# Designing a minibinder against an AsnC-type protein

The starting design is a 90-residue minibinder that lays its first strand alongside a strand of the target, with its first helix resting against a neighbouring target helix. The target is an HTH AsnC-type domain-containing protein from Thermogymnomonas acidicola. Every structure and outcome here is predicted, and none comes from measurement.

Target sequence: MSGLDKKDILIIRYLSEHGRDKISNISSSLGIPRATVFERIQKLVASGYIKKFTIEVDFEKLGLPILSYILLHHGLGSVEDTLRRLSSLDCVVSAALTTGCWDIIMLTAHRSMKDLSDFVVNELQRLTGSGNFQILPVMRLEKQ

Starting design: GITVTVYARGERIEPGAALMVDAIRAFADAGVPNIRFRFNADGRWIDLPVNAADPEQQKAALRRYRRYAGPEEKEEVDARIRELDEKERQ

Folding the sequences together gives this model.
């Protein structure tokens, strides 16, 4: 919180909702001068408040219609190492270390139920050393 | 074990949605020995244990699910059972 003022917060919210945009559009939408918008975005990126610019995708249109939340216990080594290895996989959209009965929750995207089952059986068990998974195919994803 | 939860309230929503039959086929064909499929029917959770090495268990699970399945899924259940019967004859 320290180091951010109201204009910084407005810019972050705008970018979170609309993604990367022209400075003129951000300026007119927020009522903040263009020079200020430009300067603040540069500072937010340089200071690490904005880590990166990403996109939100339609997984079905990308040929990856099978989304699933997978809950697991890690089995081998540290949970931090397991999370890191899982996070590097192309099919993993997001992953989090959690408290509670499960160690890791992740969202994955696959071409088919067969690809999901192959991932779980051949990749996930091997990478984690765990045989305990809860697989929750997603009926609809509203927000990522 | 592995638990696959597929939501089935008697309405299959769209072509992209995971179907129980498709999930049972995929995970059974992948050879998972301790698989449990779970679905909700009228507020009650039902578990269908399946051993990938036992086509009779898969058929039993499919027949039990069939009771709750919509018309299109019933056709898919029957087709999968016929497929399993044909594999046993080969």
């Amino acid at each position: 919180m320290s180091g951010l003022d109201k204009k910084d917060i407005l810019i972050i919210r705008y970018l979170s909702e609309h993604g990367r945009d022209k400075i003129s559009n951000i300026s007119s939408s927020l009522g903040i001068p263009r020079a200020t918008v430009f300067e603040r975005i540069q500072k937010l990126v340089a200071s690490g408040y904005i880590k990166k610019f990403t996109i939100e995708v339609d997984f079905e249109k990308l040929g990856l219609p099978i989304l699933s939340y997978i809950l697991l216990h890690h089995g081998l080594g540290s949970v931090e190492d397991t999370l890191r290895r899982l996070s590097s996989l192309d099919c993993v959209v997001s992953a989090a270390l959690t408290t509670g009965c499960w160690d890791i929750i992740m969202l994955t995207a696959h071409r088919s139920m067969k690809d999901l089952s192959d991932f779980v059986v051949n990749e996930l068990q091997r990478l984690t050393g765990s045989g305990n998974f809860q697989i929750l195919p997603v009926m609809r994803l509203e927000k990522q | 074990g592995i638990t696959v939860t597929v939501y089935a309230r008697g309405e299959r929503i769209e072509p992209g949605a995971a179907l129980m039959v498709d999930a049972i086929r995929a995970f059974a064909d992948a050879g998972v020995p301790n698989i449990r499929f779970r679905f909700n029917a009228d507020g009650r959770w039902i578990d269908l244990p399946v051993n990938a090495a036992d086509p009779e268990q898969q058929k039993a699970a499919l027949r039990r699910y069939r009771r709750y399945a919509g018309p299109e899924e019933k056709e898919e259940v029957d087709a999968r059972i016929r497929e399993l019967d044909e594999k046993e004859r080969q």

Residues numbered above 100 belong to the target, and the rest to the binder. G1, T3 and T5 make backbone hydrogen bonds along the target's G131 to I135, while V4 lies against I135 and P137. On the helix, D22, A23 and A26 gather around M113, and F27 meets L116, S117, V120 and I135. Each design is made from the best so far, the incumbent, and compared with it.

## P15R

My read on P15R: probably a gain in affinity. Proline, in the first helix, has no lasting target contact. Arginine lies against M139 and hydrogen-bonds to its backbone, and R12 now touches M139 too. This added anchor plausibly outweighs G1's lost bond to G131. The design becomes the incumbent.

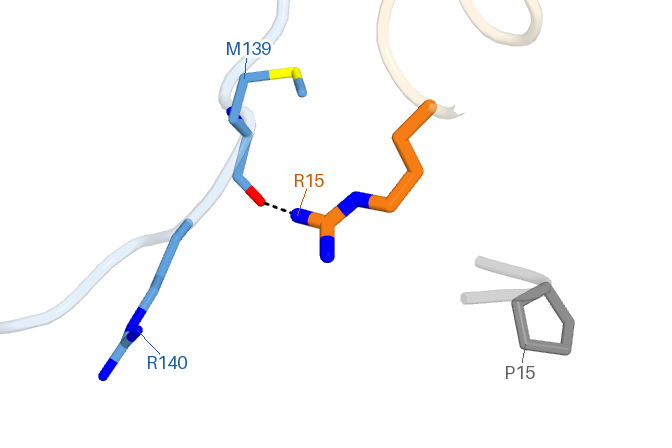
P15R near target M139 and R140, with the old binder overlaid on the new pose: old side chain gray, new orange, target residues blue. Only one of the repeated predictions is pictured each time, with dashes for its possible hydrogen bonds; some don't hold up in repeat predictions, and the text doesn't count them.

## A30N and L48M

With A30N and L48M, the binder is predicted to bind more strongly than the incumbent. A30 only grazes S117 and V121, whereas asparagine's amide hydrogen-bonds to S117 and D118 while resting on V121. Position 48, in the third strand, makes no lasting target contact either way. N30 is the likelier cause, though it is not tested alone. Both swaps carry forward.

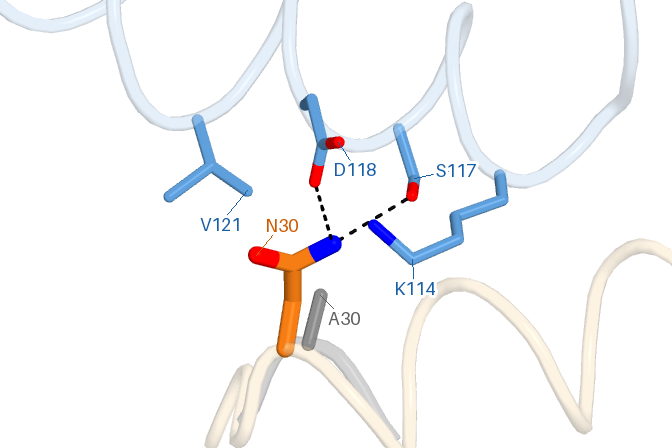
A30N with target K114, S117, D118 and V121.

## V4E and A26K

Once V4E and A26K are made, binding is expected to fall sharply, and no reliable complex emerges. V4 sits against I135 and P137, and A26 against M113. Burying a charge in either nonpolar spot would be costly, so either swap could be responsible.

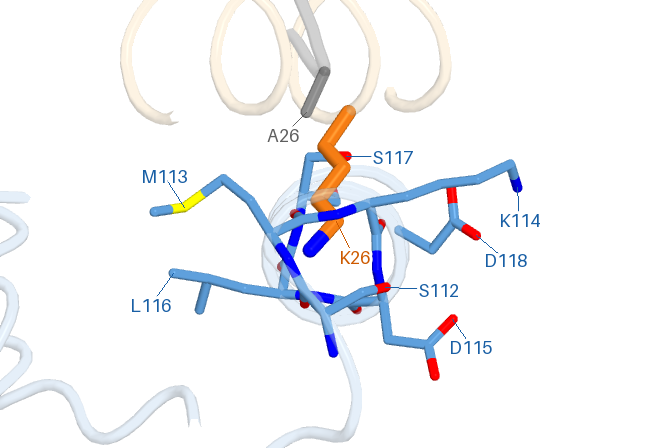
A26K overlaid on the earlier pose, beside target S112 through D118.

## L19F and D22N

According to the prediction, L19F and D22N make the binder far worse at holding the target. L19, on the first helix, skims M113, P137 and M139. Phenylalanine presses on M113 and P137, and position 22 keeps touching M113. However, the pose shifts: G1 loses its bonds, T3 pairs with G131, and T5 with F133. The added contact may come at the cost of strand alignment.

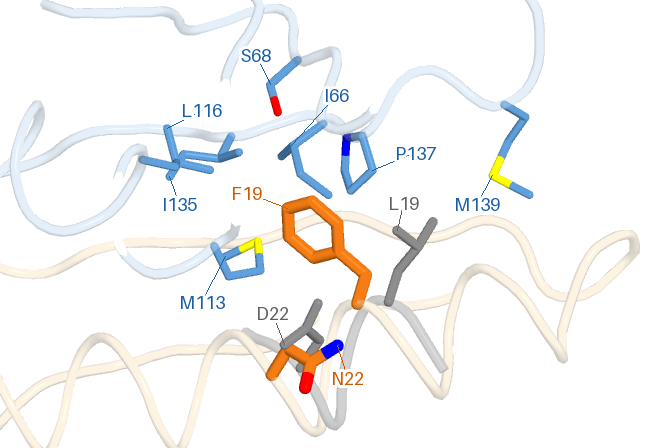
L19F and D22N with target I66, S68, M113, L116, I135, P137 and M139.

## I2T and A26R

Introduced together, I2T and A26R are a major predicted setback, leaving no trustworthy pose. Threonine puts a hydroxyl where I2 touches V120, and arginine again brings a long, positive side chain beside M113. Crowding or repulsion from nearby K114 could affect both K26 and R26, but neither is tested alone.

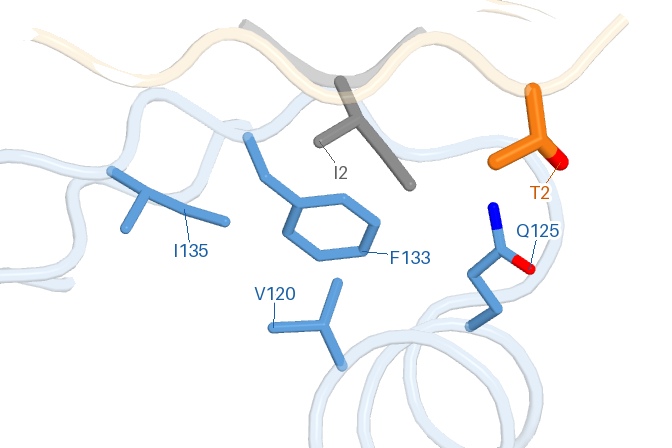
I2T overlaid on the earlier pose, near target V120, Q125, F133 and I135.

## I35V

Predicted affinity for I35V: essentially unaltered. Neither side chain at this second-strand position holds a target contact, and the binder appears to tolerate one less carbon. The incumbent stays.

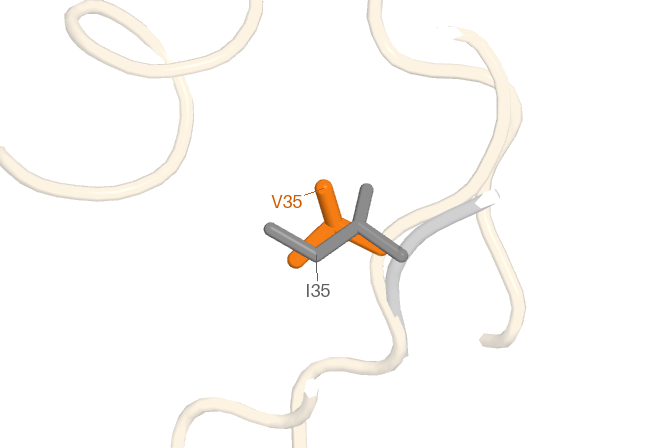
I35V, with no target residue close enough to draw.

## L19M and F27W

My read on L19M with F27W: probably a large loss in affinity. M19 settles on P137, and tryptophan adds M113 and L116 to F27's contacts with S117, V120 and I135. Meanwhile T5 loses Q134 and L136, and R15 no longer rests against M139. The larger ring may loosen the interface elsewhere, though M19 could share the blame.

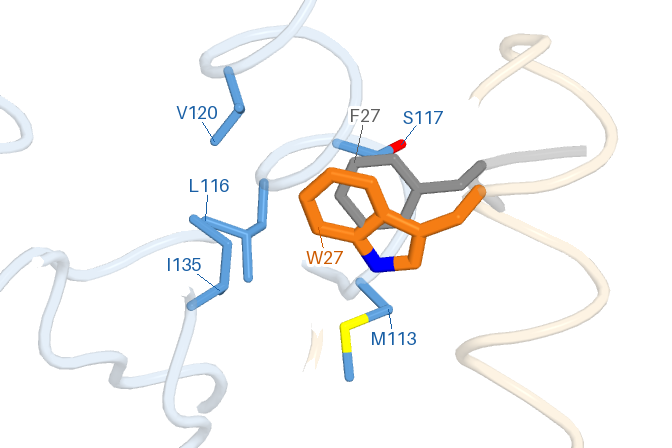
F27W with target M113, L116, S117, V120 and I135.

## G1K and R15W

The design carrying G1K and R15W is predicted to bind more weakly than the incumbent. K1 merely brushes G131, giving up glycine's bonds to N132 and F133. W15 covers P137 and M139 but lacks arginine's hydrogen bond. The pose shifts and T3 loses I135, so anchoring seems to suffer at both ends.

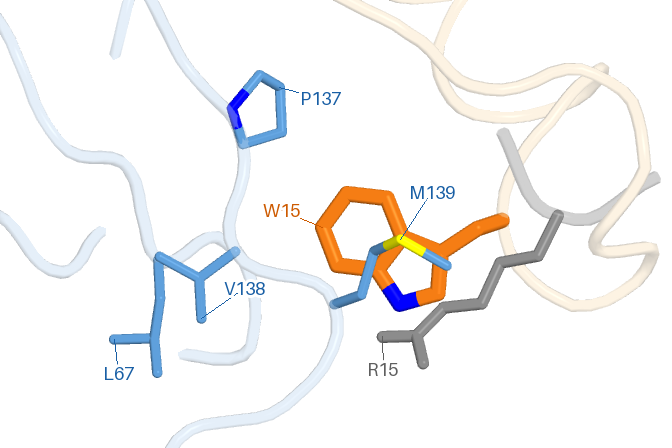
R15W with target L67, P137, V138 and M139.

## V4A and R12I

With V4A and R12I in place, binding is expected to drop steeply, and the complex cannot be placed with confidence. Alanine offers less surface to I135 and P137, while isoleucine replaces the arginine touching M139. Since V4E also features in a large loss, valine may be needed to fill this spot.

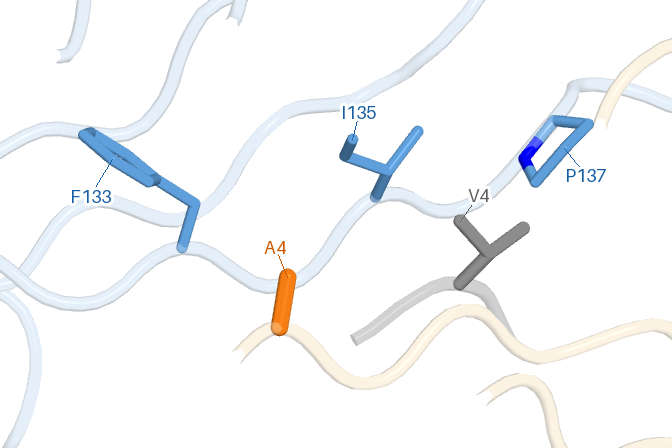
V4A overlaid on the earlier pose, near target F133, I135 and P137.

## I2V and T3L

The prediction is that I2V and T3L make the binder worse at holding the target. Position 2 trades V120 for F133 and I135. L3 keeps threonine's backbone bonds and adds contact with Q134. The contacts do not explain the loss, though leucine generally favors strands less than threonine does.

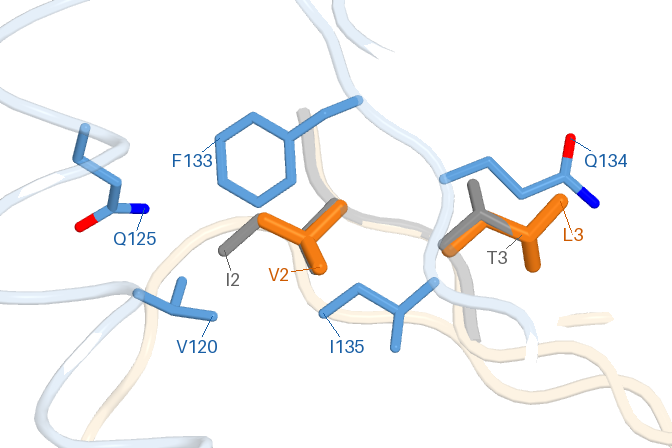
I2V and T3L with target V120, Q125, F133, Q134 and I135.

## D22S

Introduced alone, D22S is a predicted setback. Serine still touches M113, yet G1 loses its bonds and T3 pairs with G131, as in the design containing D22N. Both swaps remove a negative charge, suggesting that aspartate helps position the binder, although no salt bridge is seen.

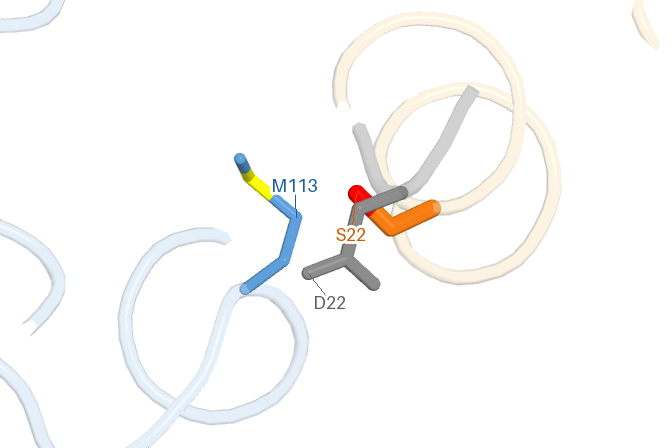
D22S with target M113.

## G16T and F27Y

Predicted affinity for G16T with F27Y: severely compromised, with no dependable binding arrangement. Threonine adds bulk where G16, on the first helix, grazes M139. Tyrosine adds a hydroxyl to the ring beside V120 and I135. Like tryptophan, it may be too large for this site, but G16T could also contribute.

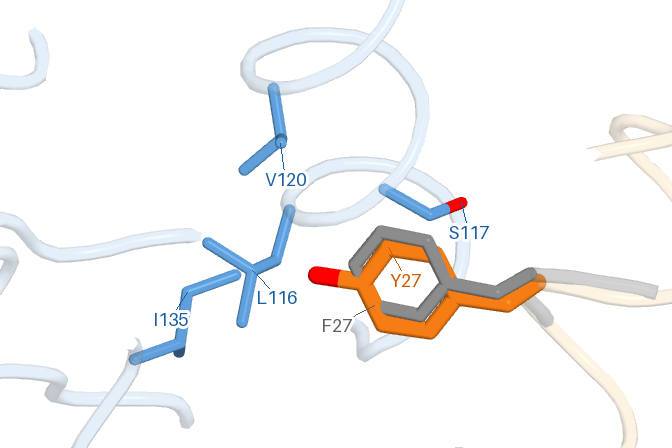
F27Y overlaid on the earlier pose, near target L116, S117, V120 and I135.

## R12D and Y65L

My read on R12D with Y65L: probably a gain in affinity. D12 touches M139 as arginine does, and position 65, in the second helix, holds no target contact before or after. L19 gains M113 while I2 loses V120. These changes leave the gain unexplained, though aspartate near a helix's start can stabilize it. This design becomes the incumbent.

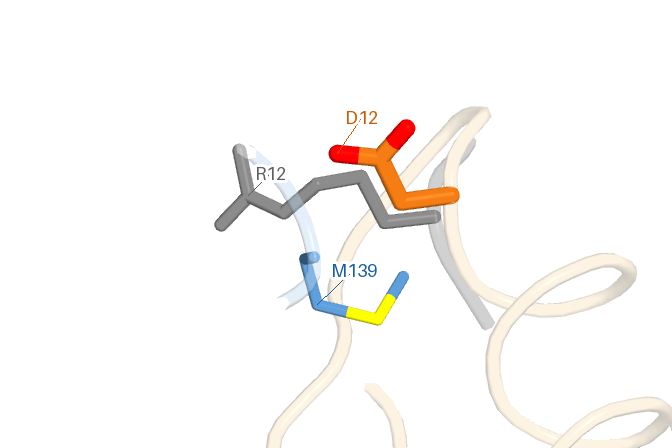
R12D with target M139.

## T3S and A23L

With T3S and A23L, the binder is predicted to bind more weakly than the incumbent. S3 preserves the backbone bonds, and L23 reaches beyond M113 to P137. Yet L19 loses M113 and N30 loses V121. Leucine may nudge the helix away, or serine may support the strand less well.

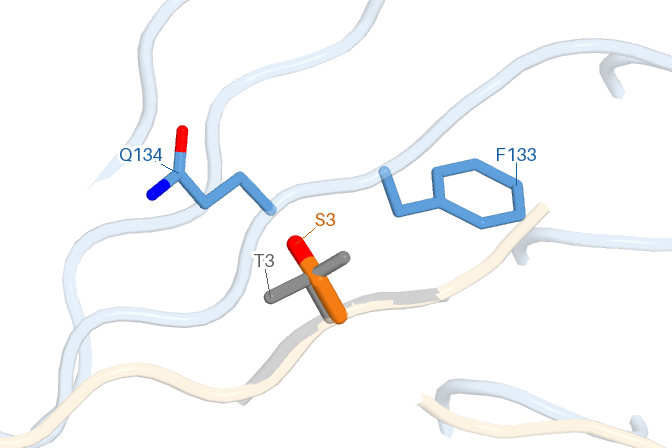
T3S with target F133 and Q134.

## I2V and N30F

Once I2V and N30F are made, binding is expected to decrease greatly. Position 2 moves from F133 to V120. F30 lies against S117, D118 and V121 but cannot make asparagine's side-chain hydrogen bonds. That suggests a preference for a polar partner here, although I2V also appears in an earlier loss.

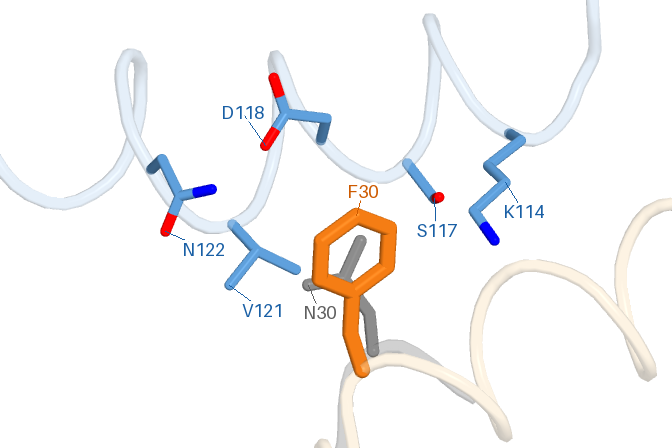
N30F with target K114, S117, D118, V121 and N122.

## G1E

According to the prediction, G1E leaves the binder about as good at holding the target. E1 keeps glycine's backbone bonds to N132 and F133 and adds one to G131, while D12 loses M139. Glycine is apparently not essential here, but the incumbent stays.

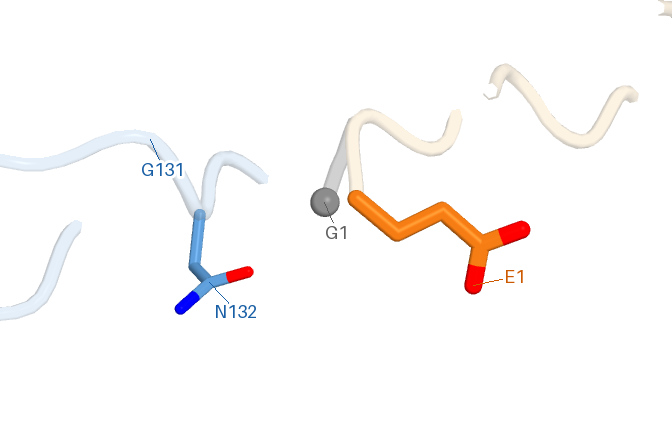
G1E with target G131 and N132.

## What this target wants

The best design carries R12D, P15R, A30N, L48M and Y65L. It is predicted to bind far better than the start, with a confidently modelled interface.

Final design: GITVTVYARGEDIERGAALMVDAIRAFADNGVPNIRFRFNADGRWIDMPVNAADPEQQKAALRRLRRYAGPEEKEEVDARIRELDEKERQ

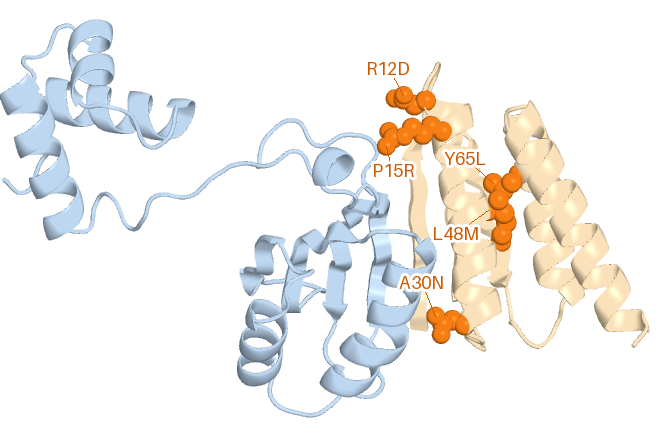
The whole final complex, target pale blue and binder pale orange, with side chains that differ from the start as orange spheres.

The predictions favor a strand whose positions 1, 3 and 5 pair with the target's N132 to I135, keeping I2 against F133, threonine at 3, and V4 against I135 and P137. On the helix, they favor L19, D22 and small alanines at 23 and 26 around M113, with phenylalanine at 27 against V120 and I135. Hydrogen bonds secure both ends: R15 reaches the backbone of M139, and N30 reaches S117 and D118.

The predictions disfavor removing the acid at 22, shrinking or charging position 4, placing long positive side chains at 26, enlarging 19, 23 or 27, and replacing R15 or N30 with aromatics. Most of these warnings rest on paired swaps, so individual blame remains uncertain. Across these designs, extra local contact often accompanies weaker predicted binding when contacts elsewhere are lost.